# A minibinder against Protofrankia profilin

The target is profilin from Protofrankia: MGGIQAGRRLTPHPIGHNGGTWAASAGFPLREGEGLRIVRLFNDPSGVFTSSVTVDGTTYAGIKGDSQSIYGKKGSSGVILAKTAQTVLVGVYDEGQQPGTAALVVENLAECLREQAY

The starting binder has 65 residues: QVFVFKAKSDSDFEEVKRIVLEFIKEIEEKSSSDEKPKLYLLLFMPVKIGGKKVFLKLSFPVSIR

This is the structural model for those sequences.
Amino acid sequence: MGGIQAGRRLTPHPIGHNGGTWAASAGFPLREGEGLRIVRLFNDPSGVFTSSVTVDGTTYAGIKGDSQSIYGKKGSSGVILAKTAQTVLVGVYDEGQQPGTAALVVENLAECLREQAY
Amino acid sequence: QVFVFKAKSDSDFEEVKRIVLEFIKEIEEKSSSDEKPKLYLLLFMPVKIGGKKVFLKLSFPVSIR
Repeated sequence: MGGIQAGRRLTPHPIGHNGGTWAASAGFPLREGEGLRIVRLFNDPSGVFTSSVTVDGTTYAGIKGDSQSIYGKKGSSGVILAKTAQTVLVGVYDEGQQPGTAALVVENLAECLREQAY
Repeated sequence: QVFVFKAKSDSDFEEVKRIVLEFIKEIEEKSSSDEKPKLYLLLFMPVKIGGKKVFLKLSFPVSIR
């Protein structure tokens, strides 16, 4: 049983709530306001060292960041955020996954998008 | 940082979707079909429609080794 099951219907919504319609995979929805805060963090990435990164209600301590990539950790779990010209990627891994392997997937996908001007 | 989405003409989001799904398919084809610890991936595109910000989103688990 392979493949990506990520189909979703796109429906515009007012920004004052959650900024849009979520197509969550099992156990990974962003909560209200988290997506916008992530975008703002990329606008001022020095804030990663004084602020935390919150994804799906879990708060990660910022360990590294610049205008294109931000990394956070909470124990053996972590998050990798990557910004491209038109997208933000959020990868979350737990103790069963090596952080370096997770980071490579997220960063390689980001680079793939950047090379296509996304 | 402003992205534009048009419901019937937003080819950018559909092309991003195609690129992402193809990339993930190739990763999962190189992984075995065994259940393994996963990376959970979300992508979103902040866009403006009629002066409002809307997030177009994809999310899915990814099997990696």

The site is a largely hydrophobic surface of strands and helices. The binder's first strand pairs with the target's backbone at Val88, Val90 and Val92. Its helix lies along the target surface from Val105 to Tyr118, while its second strand reaches the target's Gly35 and Leu36.

All structures and binding outcomes here come from prediction, and none has been measured. Each mutant changes binder residues and is compared with the parent sequence, the best design up to that point.

## The strands and their neighbours

The first mutant is Leu41Gly, in the first strand, where the leucine only brushes target residues including Val90, Val106 and Leu109. Once this change is made, the binder is predicted to grip far more loosely than the parent sequence. No reliable complex emerges. Glycine probably leaves a cavity and makes the pairing strand too flexible.

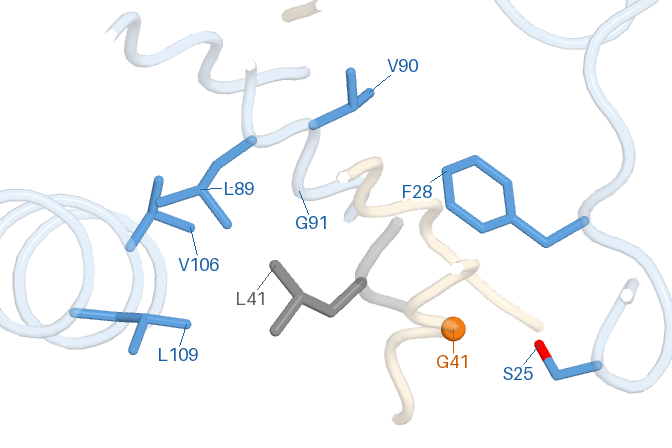
Leu41Gly overlaid on the parent pose near the target's Val90, Val106 and Leu109, with the old side chain gray, the new one orange and target residues blue. Throughout, dashed lines are the polar contacts of just the one model drawn; the text follows the consensus of the predictions, so the two can differ.

Next the binder is altered by Phe3Leu/Ile27Trp/Phe55Tyr/Ser59Met. The first three original residues rest on the target's Gln86, Val105 and Gly35/Leu36 respectively, and Ser59 hydrogen-bonds to the backbone of its Ala23. The predicted grip is greatly loosened, and the placement becomes uncertain. Tryptophan may crowd the helix face, but no change is isolated.

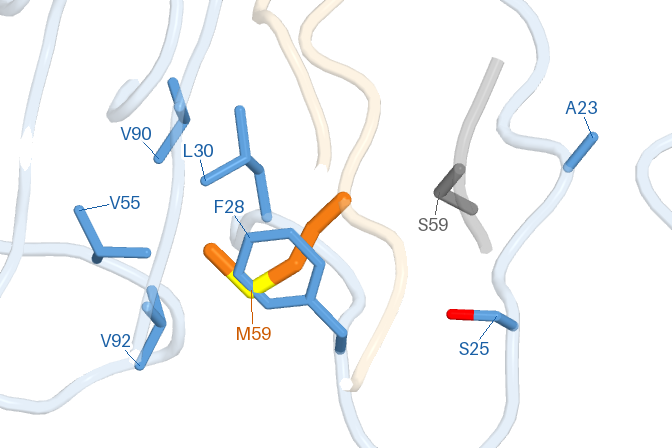
Ser59Met overlaid on the parent pose near the target's Ala23, Ser25 and Phe28.

In Ile19Thr/Pro37Thr/Leu39Val/Lys57Ser, Ile19 starts against the target's Leu113, Gln116 and Tyr118, and Leu39 against its Gly91 and Val105. Lys57 grazes the target's Trp22 and Ala23, while Pro37 has no lasting contact. This mutant is predicted to reduce affinity sharply. It finds no convincing pose, perhaps because two hydrophobic contact residues shrink at once.

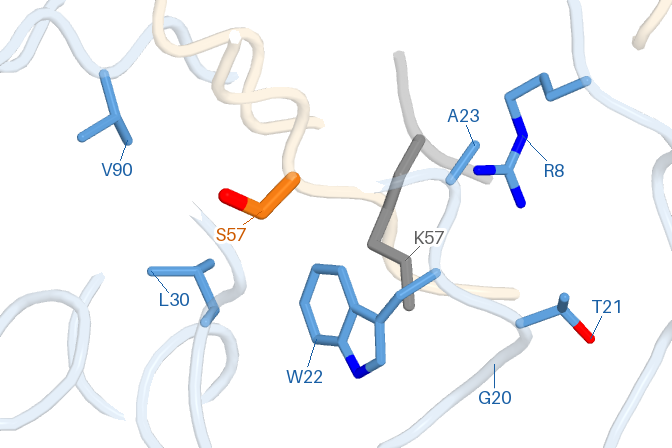
Lys57Ser overlaid on the parent pose near the target's Trp22 and Ala23.

Phe44Ile/Phe55Leu replaces two aromatics: Phe44 sits among the target's Leu30, Gly35, Ile38, Val39 and Val88, and Phe55 on its Gly35 and Leu36. The pair renders the binder more potent in the prediction, and this becomes the parent sequence. Ile44 packs on the target's Ile38 and keeps the backbone bond to Val88. Leu55 retains its position's contacts and adds a backbone hydrogen bond to the target's Trp22, while binder Phe5 settles on Gln86 and Thr87. Smaller aliphatic side chains may seat more comfortably here, though the two changes share the credit.

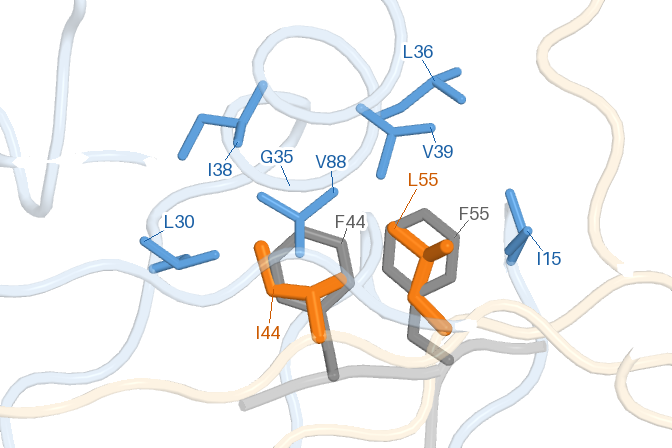
Phe44Ile/Phe55Leu beside the target's Leu30, Gly35, Leu36, Ile38 and Val88.

## The rim of the interface

Phe5Pro/Glu15Leu changes a loop residue lying on the target's Val39, Gln86 and Thr87, and a helix residue lying on its Tyr118. Under this mutant, the modelled interaction is essentially unaffected, so the parent stays. Leu15 still meets Tyr118, but Pro5 loses contact and the pose shifts. Binder Phe3 moves onto the target's Gln86 and Thr87, which may compensate.

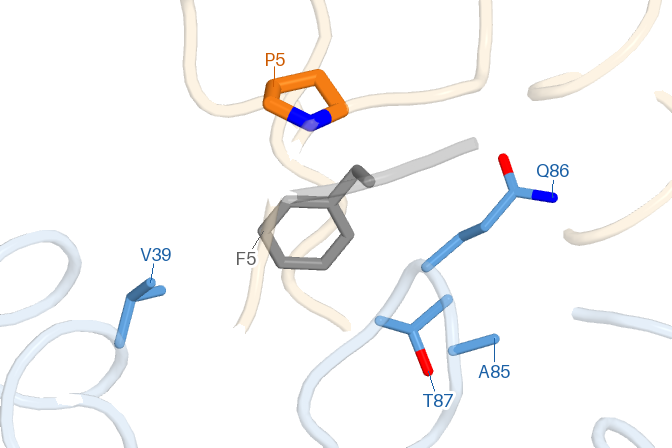
Phe5Pro with the target's Val39, Gln86 and Thr87.

Tyr40Arg/Ser59Glu replaces a tyrosine that leans on the target's Phe28 and a serine now only skimming its Leu10, Gly27 and Phe28. With both changes, the binder is expected to grip about as tightly as the parent, which is retained. Arg40 trades the Phe28 contact for a salt bridge to the target's Asp56, and Glu59 stays marginal. Position 40 keeps its backbone bond to the target's Val92, which may matter more than its side chain.

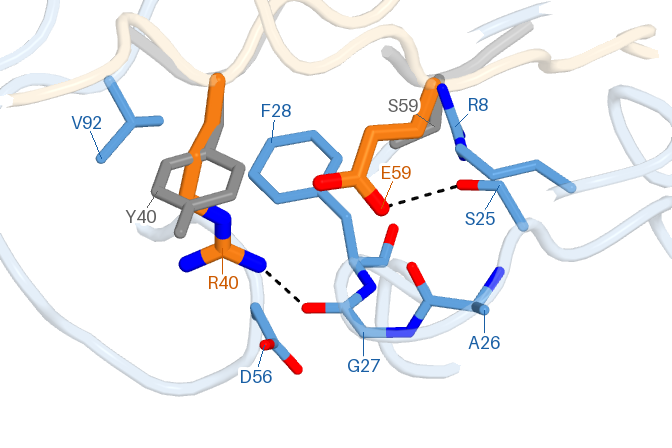
Tyr40Arg/Ser59Glu with the target's Gly27, Phe28, Asp56 and Val92.

Lys53Gly alters a second-strand residue that makes only glancing contact with the target's Ile15. The computed grip is drastically loosened, with no dependable pose. So faint a contact does not explain this; glycine may instead destabilise the binder's own strand.

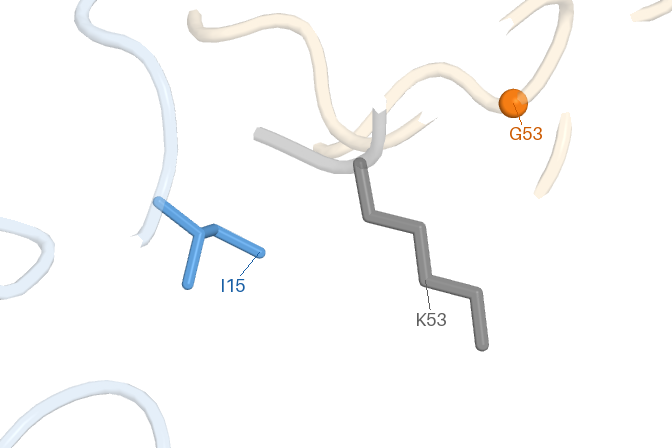
Lys53Gly overlaid on the parent pose beside the target's Ile15.

## Side chains along the strand and helix

Leu39Ile rearranges a side chain that packs against the target's Gly91 and Val105. Compared with the parent, it is predicted to reduce affinity and is not kept. Ile39 still reaches Val105 but exchanges Gly91 for the target's Ala102. Branching next to the backbone probably fits less well here, which would also agree with the earlier mutant containing valine.

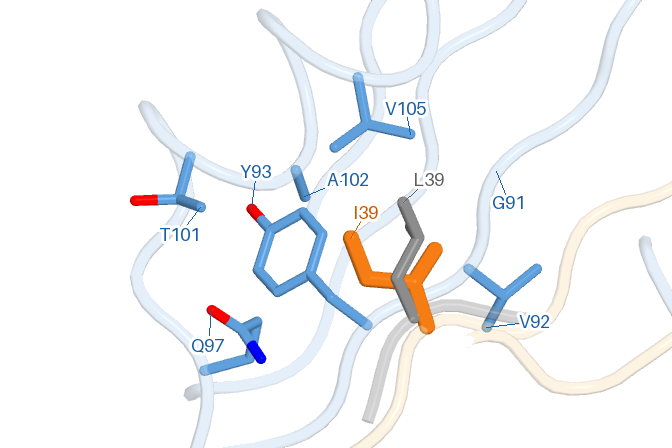
Leu39Ile with the target's Gly91, Ala102 and Val105.

Ile44Thr puts a hydroxyl where isoleucine meets the target's Ile38. It renders the binder much less potent in the model. Thr44 keeps the strand pairing and even adds a hydrogen bond to the backbone of the target's Val88, but the Ile38 packing disappears. The extra bond apparently cannot pay for a polar group in a greasy pocket.

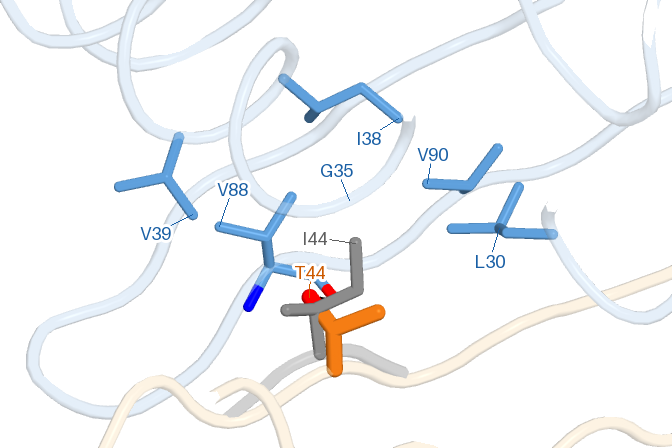
Ile44Thr among the target's Leu30, Ile38, Val39 and Val88.

Glu15Asp shortens the acidic side chain resting on the target's Tyr118. Predicted interaction is about the same, and the parent stands. Asp15 still packs on the tyrosine and also hydrogen-bonds to it. Since leucine was accommodated too, this position seems permissive.

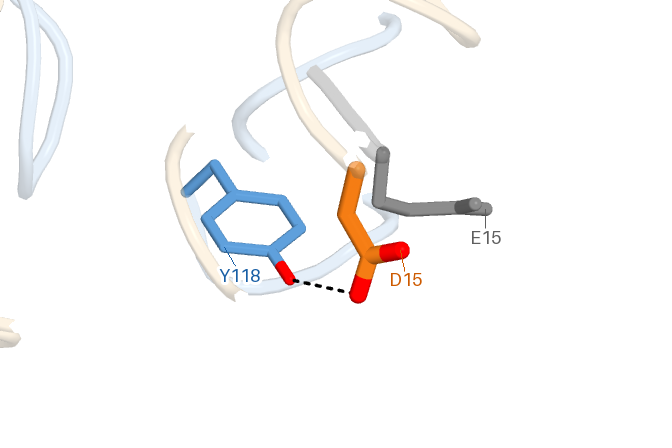
Glu15Asp beside the target's Tyr118.

The next mutant is Phe3Asp/Phe23Leu/Leu41Tyr/Val54Phe. In the parent, Phe3 contacts the target's Val39, Phe23 its Asn108 and Leu109, and Val54 its Pro14 and Ile15, while Leu41 lightly touches its Val90, Val106 and Leu109. Once these changes are made, the binder is predicted to hold far more loosely. No trustworthy pose remains. Lost aromatic packing and crowding at position 41 are both plausible causes.

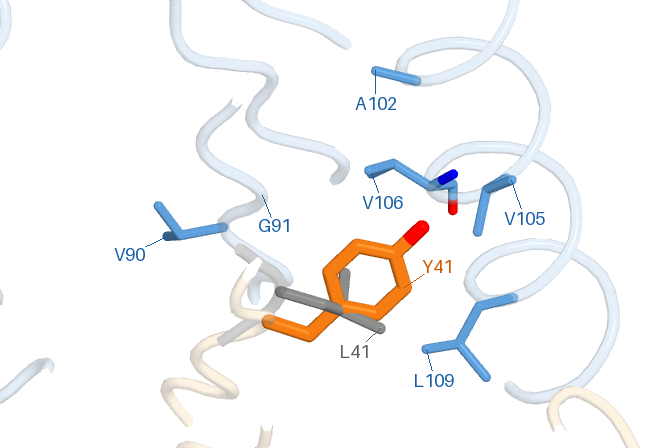
Leu41Tyr with the target's Val90, Val106 and Leu109.

## The second strand and the terminal loop

Lys57Ile alters a lysine that lies across the target's Trp22 and Leu30 and hydrogen-bonds to the backbone of its Gly20. The modelled grip is tightened, and this mutant becomes the parent sequence. Ile57 packs on the target's Thr21, Ala23 and Leu30, while binder Val16, Leu41 and Ile44 gain contacts with Leu113, Leu109 and Val88 respectively. An uncharged, strand-favouring side chain probably suits this nonpolar patch well enough to outweigh the lost hydrogen bond.

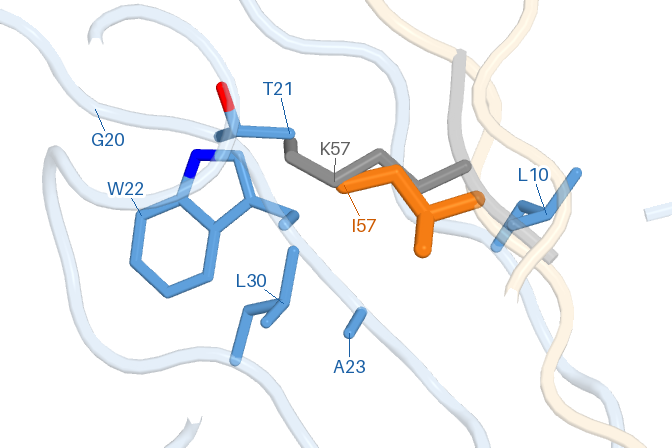
Lys57Ile with the target's Gly20, Thr21, Trp22, Ala23 and Leu30.

In Phe3Tyr/Phe13Leu/Leu43Phe/Lys53Arg, the original Phe3 touches the target's Val39 and Leu43 its Thr87 and Leu89; the other two have no persistent contact. The combination is predicted to reduce affinity substantially. Tyr3 disengages, and Phe43 reaches the target's Leu89, Leu109 and Leu113. Binder Leu41 and Val16 lose their hold on those last two leucines, suggesting that the ring displaces its neighbours, although it is not tested alone.

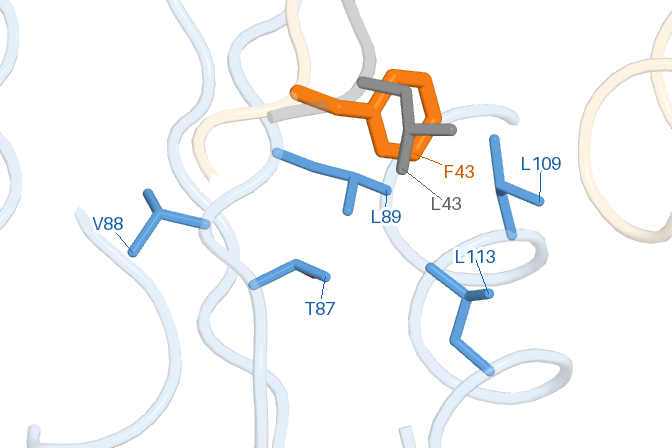
Leu43Phe with the target's Thr87, Leu89, Leu109 and Leu113.

Ser59Pro changes a residue just brushing the target's Ser25, Gly27 and Phe28. It leaves the binder far less potent by prediction, with no well-defined placement. Glutamate was tolerated here, so the likely trouble is in the backbone: proline lacks an amide hydrogen and tends to disrupt strands.

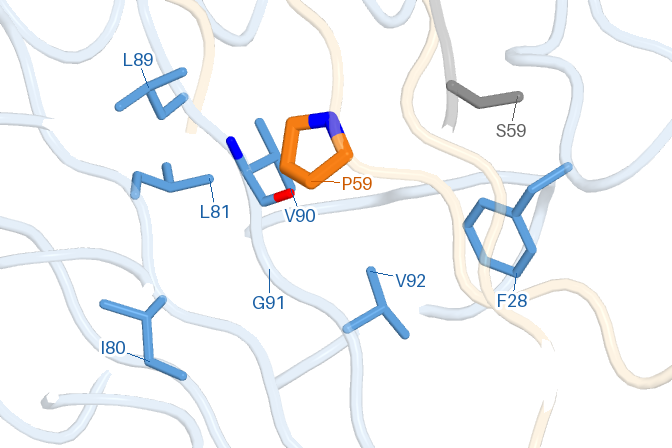
Ser59Pro overlaid on the parent pose, with the target's Phe28, Val90 and Val92.

Gln1Asp/Ile57Met changes the unengaged first residue and the isoleucine on the target's Thr21, Ala23 and Leu30. The computed interaction is little affected, and the parent is retained. Asp1 grazes the target's Asn43, while Met57 moves onto its Trp22 and Phe28. Position 57 seems to accept more than one hydrophobic shape.

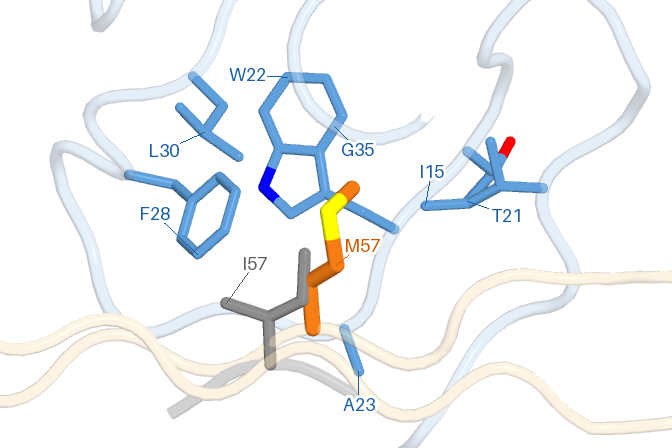
Ile57Met with the target's Thr21, Trp22, Ala23, Phe28 and Leu30.

## The first strand and its flanking contacts

Pro37Lys/Lys38Ile/Leu42Ile/Leu58Ser spans both strands. Pro37 has no regular partner, Lys38 touches the target's Gln97, Leu42 its Phe28, Leu30 and Val90, and Leu58 its Leu10. With these changes, the binder is predicted to grip more tightly, making this the new parent sequence. Lys37 packs on the target's Gly96 and Gln97 and hydrogen-bonds to the Gly96 backbone, while binder Ile38 makes a backbone bond to Gln97. Ile42 keeps Leu30 and Val90, and Ser58 loses contact. Removing proline and adding strand-favouring isoleucines may secure the paired strand, but their contributions cannot be separated.

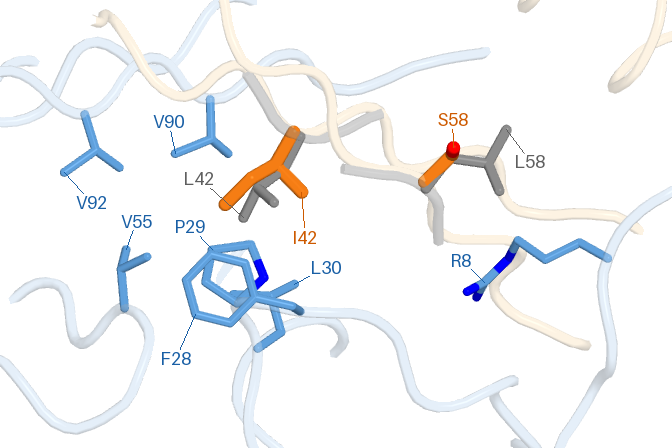
Leu42Ile/Leu58Ser with the target's Phe28, Leu30 and Val90.

The binder is then altered by Asp12Glu/Val16Ser/Phe23Met/Leu41Phe. Asp12 rests on the target's Tyr118, Val16 on its Leu113 and Tyr118, Phe23 on its Asn108 and Leu109, and Leu41 also on Leu109. The expected grip is greatly loosened, and no credible pose is found. Serine probably weakens the helix's hydrophobic face, and a ring may again be too bulky at position 41.

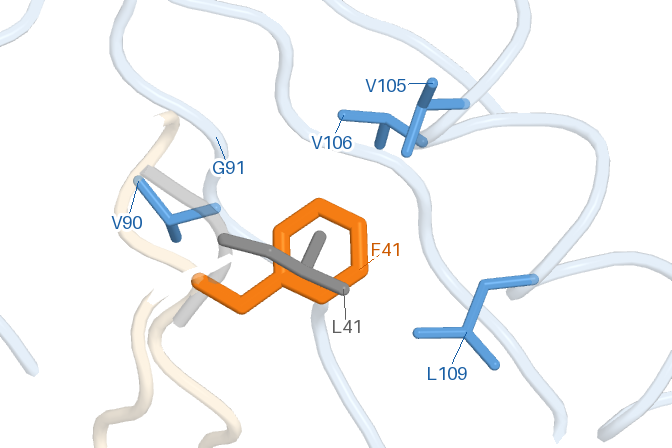
Leu41Phe with the target's Val90, Val106 and Leu109.

Tyr40Arg now appears alone, replacing the tyrosine on the target's Phe28. It is predicted to preserve affinity, so the parent stays. This time Arg40 packs on Phe28 without the salt bridge. The backbone bond to the target's Val92 persists, again suggesting that it is this position's main contribution.

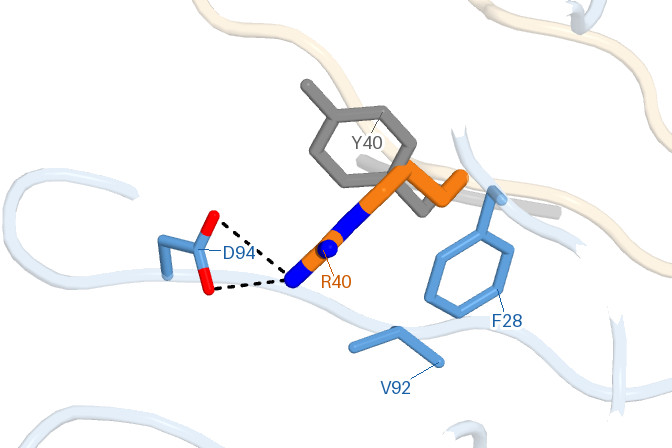
Tyr40Arg with the target's Phe28, Val92 and Asp94.

Lys6Leu/Met45Leu changes a lysine grazing the target's Ala85 and Gln86, and a methionine packed on its Gln86, Thr87 and Tyr118. The pair renders the binder neither more nor less potent in the model and is not carried forward. Both leucines touch the target only lightly, so close packing at this edge appears dispensable.

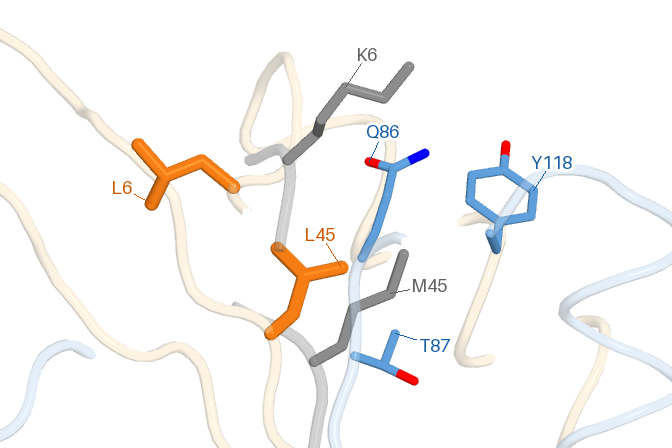
Met45Leu/Lys6Leu with the target's Gln86, Thr87 and Tyr118.

## The whole interface

The best design combines Phe44Ile/Phe55Leu, Lys57Ile and Pro37Lys/Lys38Ile/Leu42Ile/Leu58Ser. It is predicted to bind far better than the start, with a confidently modelled interface.

Its sequence is: QVFVFKAKSDSDFEEVKRIVLEFIKEIEEKSSSDEKKILYLILIMPVKIGGKKVLLISSFPVSIR

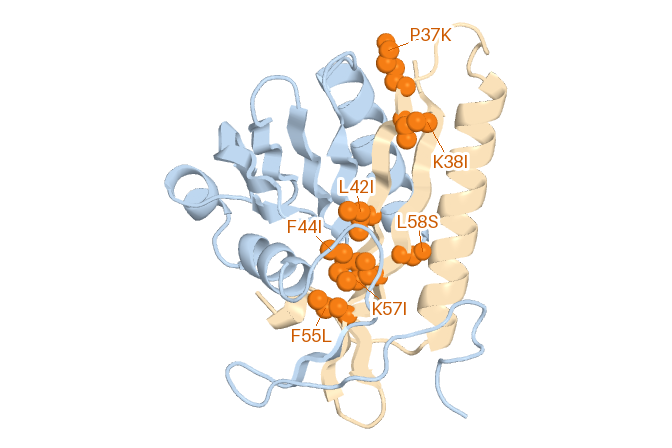
The final complex, with the target pale blue, the binder pale orange and side chains that differ from the start as orange spheres.

The predictions favour a binder whose positions 40, 42 and 44 pair with the target's backbone at Val92, Val90 and Val88. Along that strand they favour aliphatic side chains: leucine at 39 and 41 and, on evidence from combined changes, leucine at 43 and isoleucine at 42 and 44. Lys37 and Ile38 extend the binder's hydrogen bonding to the target's Gly96 and Gln97.

On one flank, binder Leu55 and a hydrophobic residue at 57 cover the target's Gly35, Leu36 and Leu30. On the other, binder Val16, Ile19, Val20, Phe23 and Ile27 form a nonpolar helix face along the target from Val105 to Tyr118, although no mutant tests these individually. Binder positions 15, 40 and 45 allow some variety.

The predictions argue against glycine at 41 or 53, proline at 59, threonine at 44 and isoleucine at 39, and less certainly against aromatic rings at 41 or 43. Overall they favour intact strands and well-fitted hydrophobic side chains, even where a residue hardly touches the target.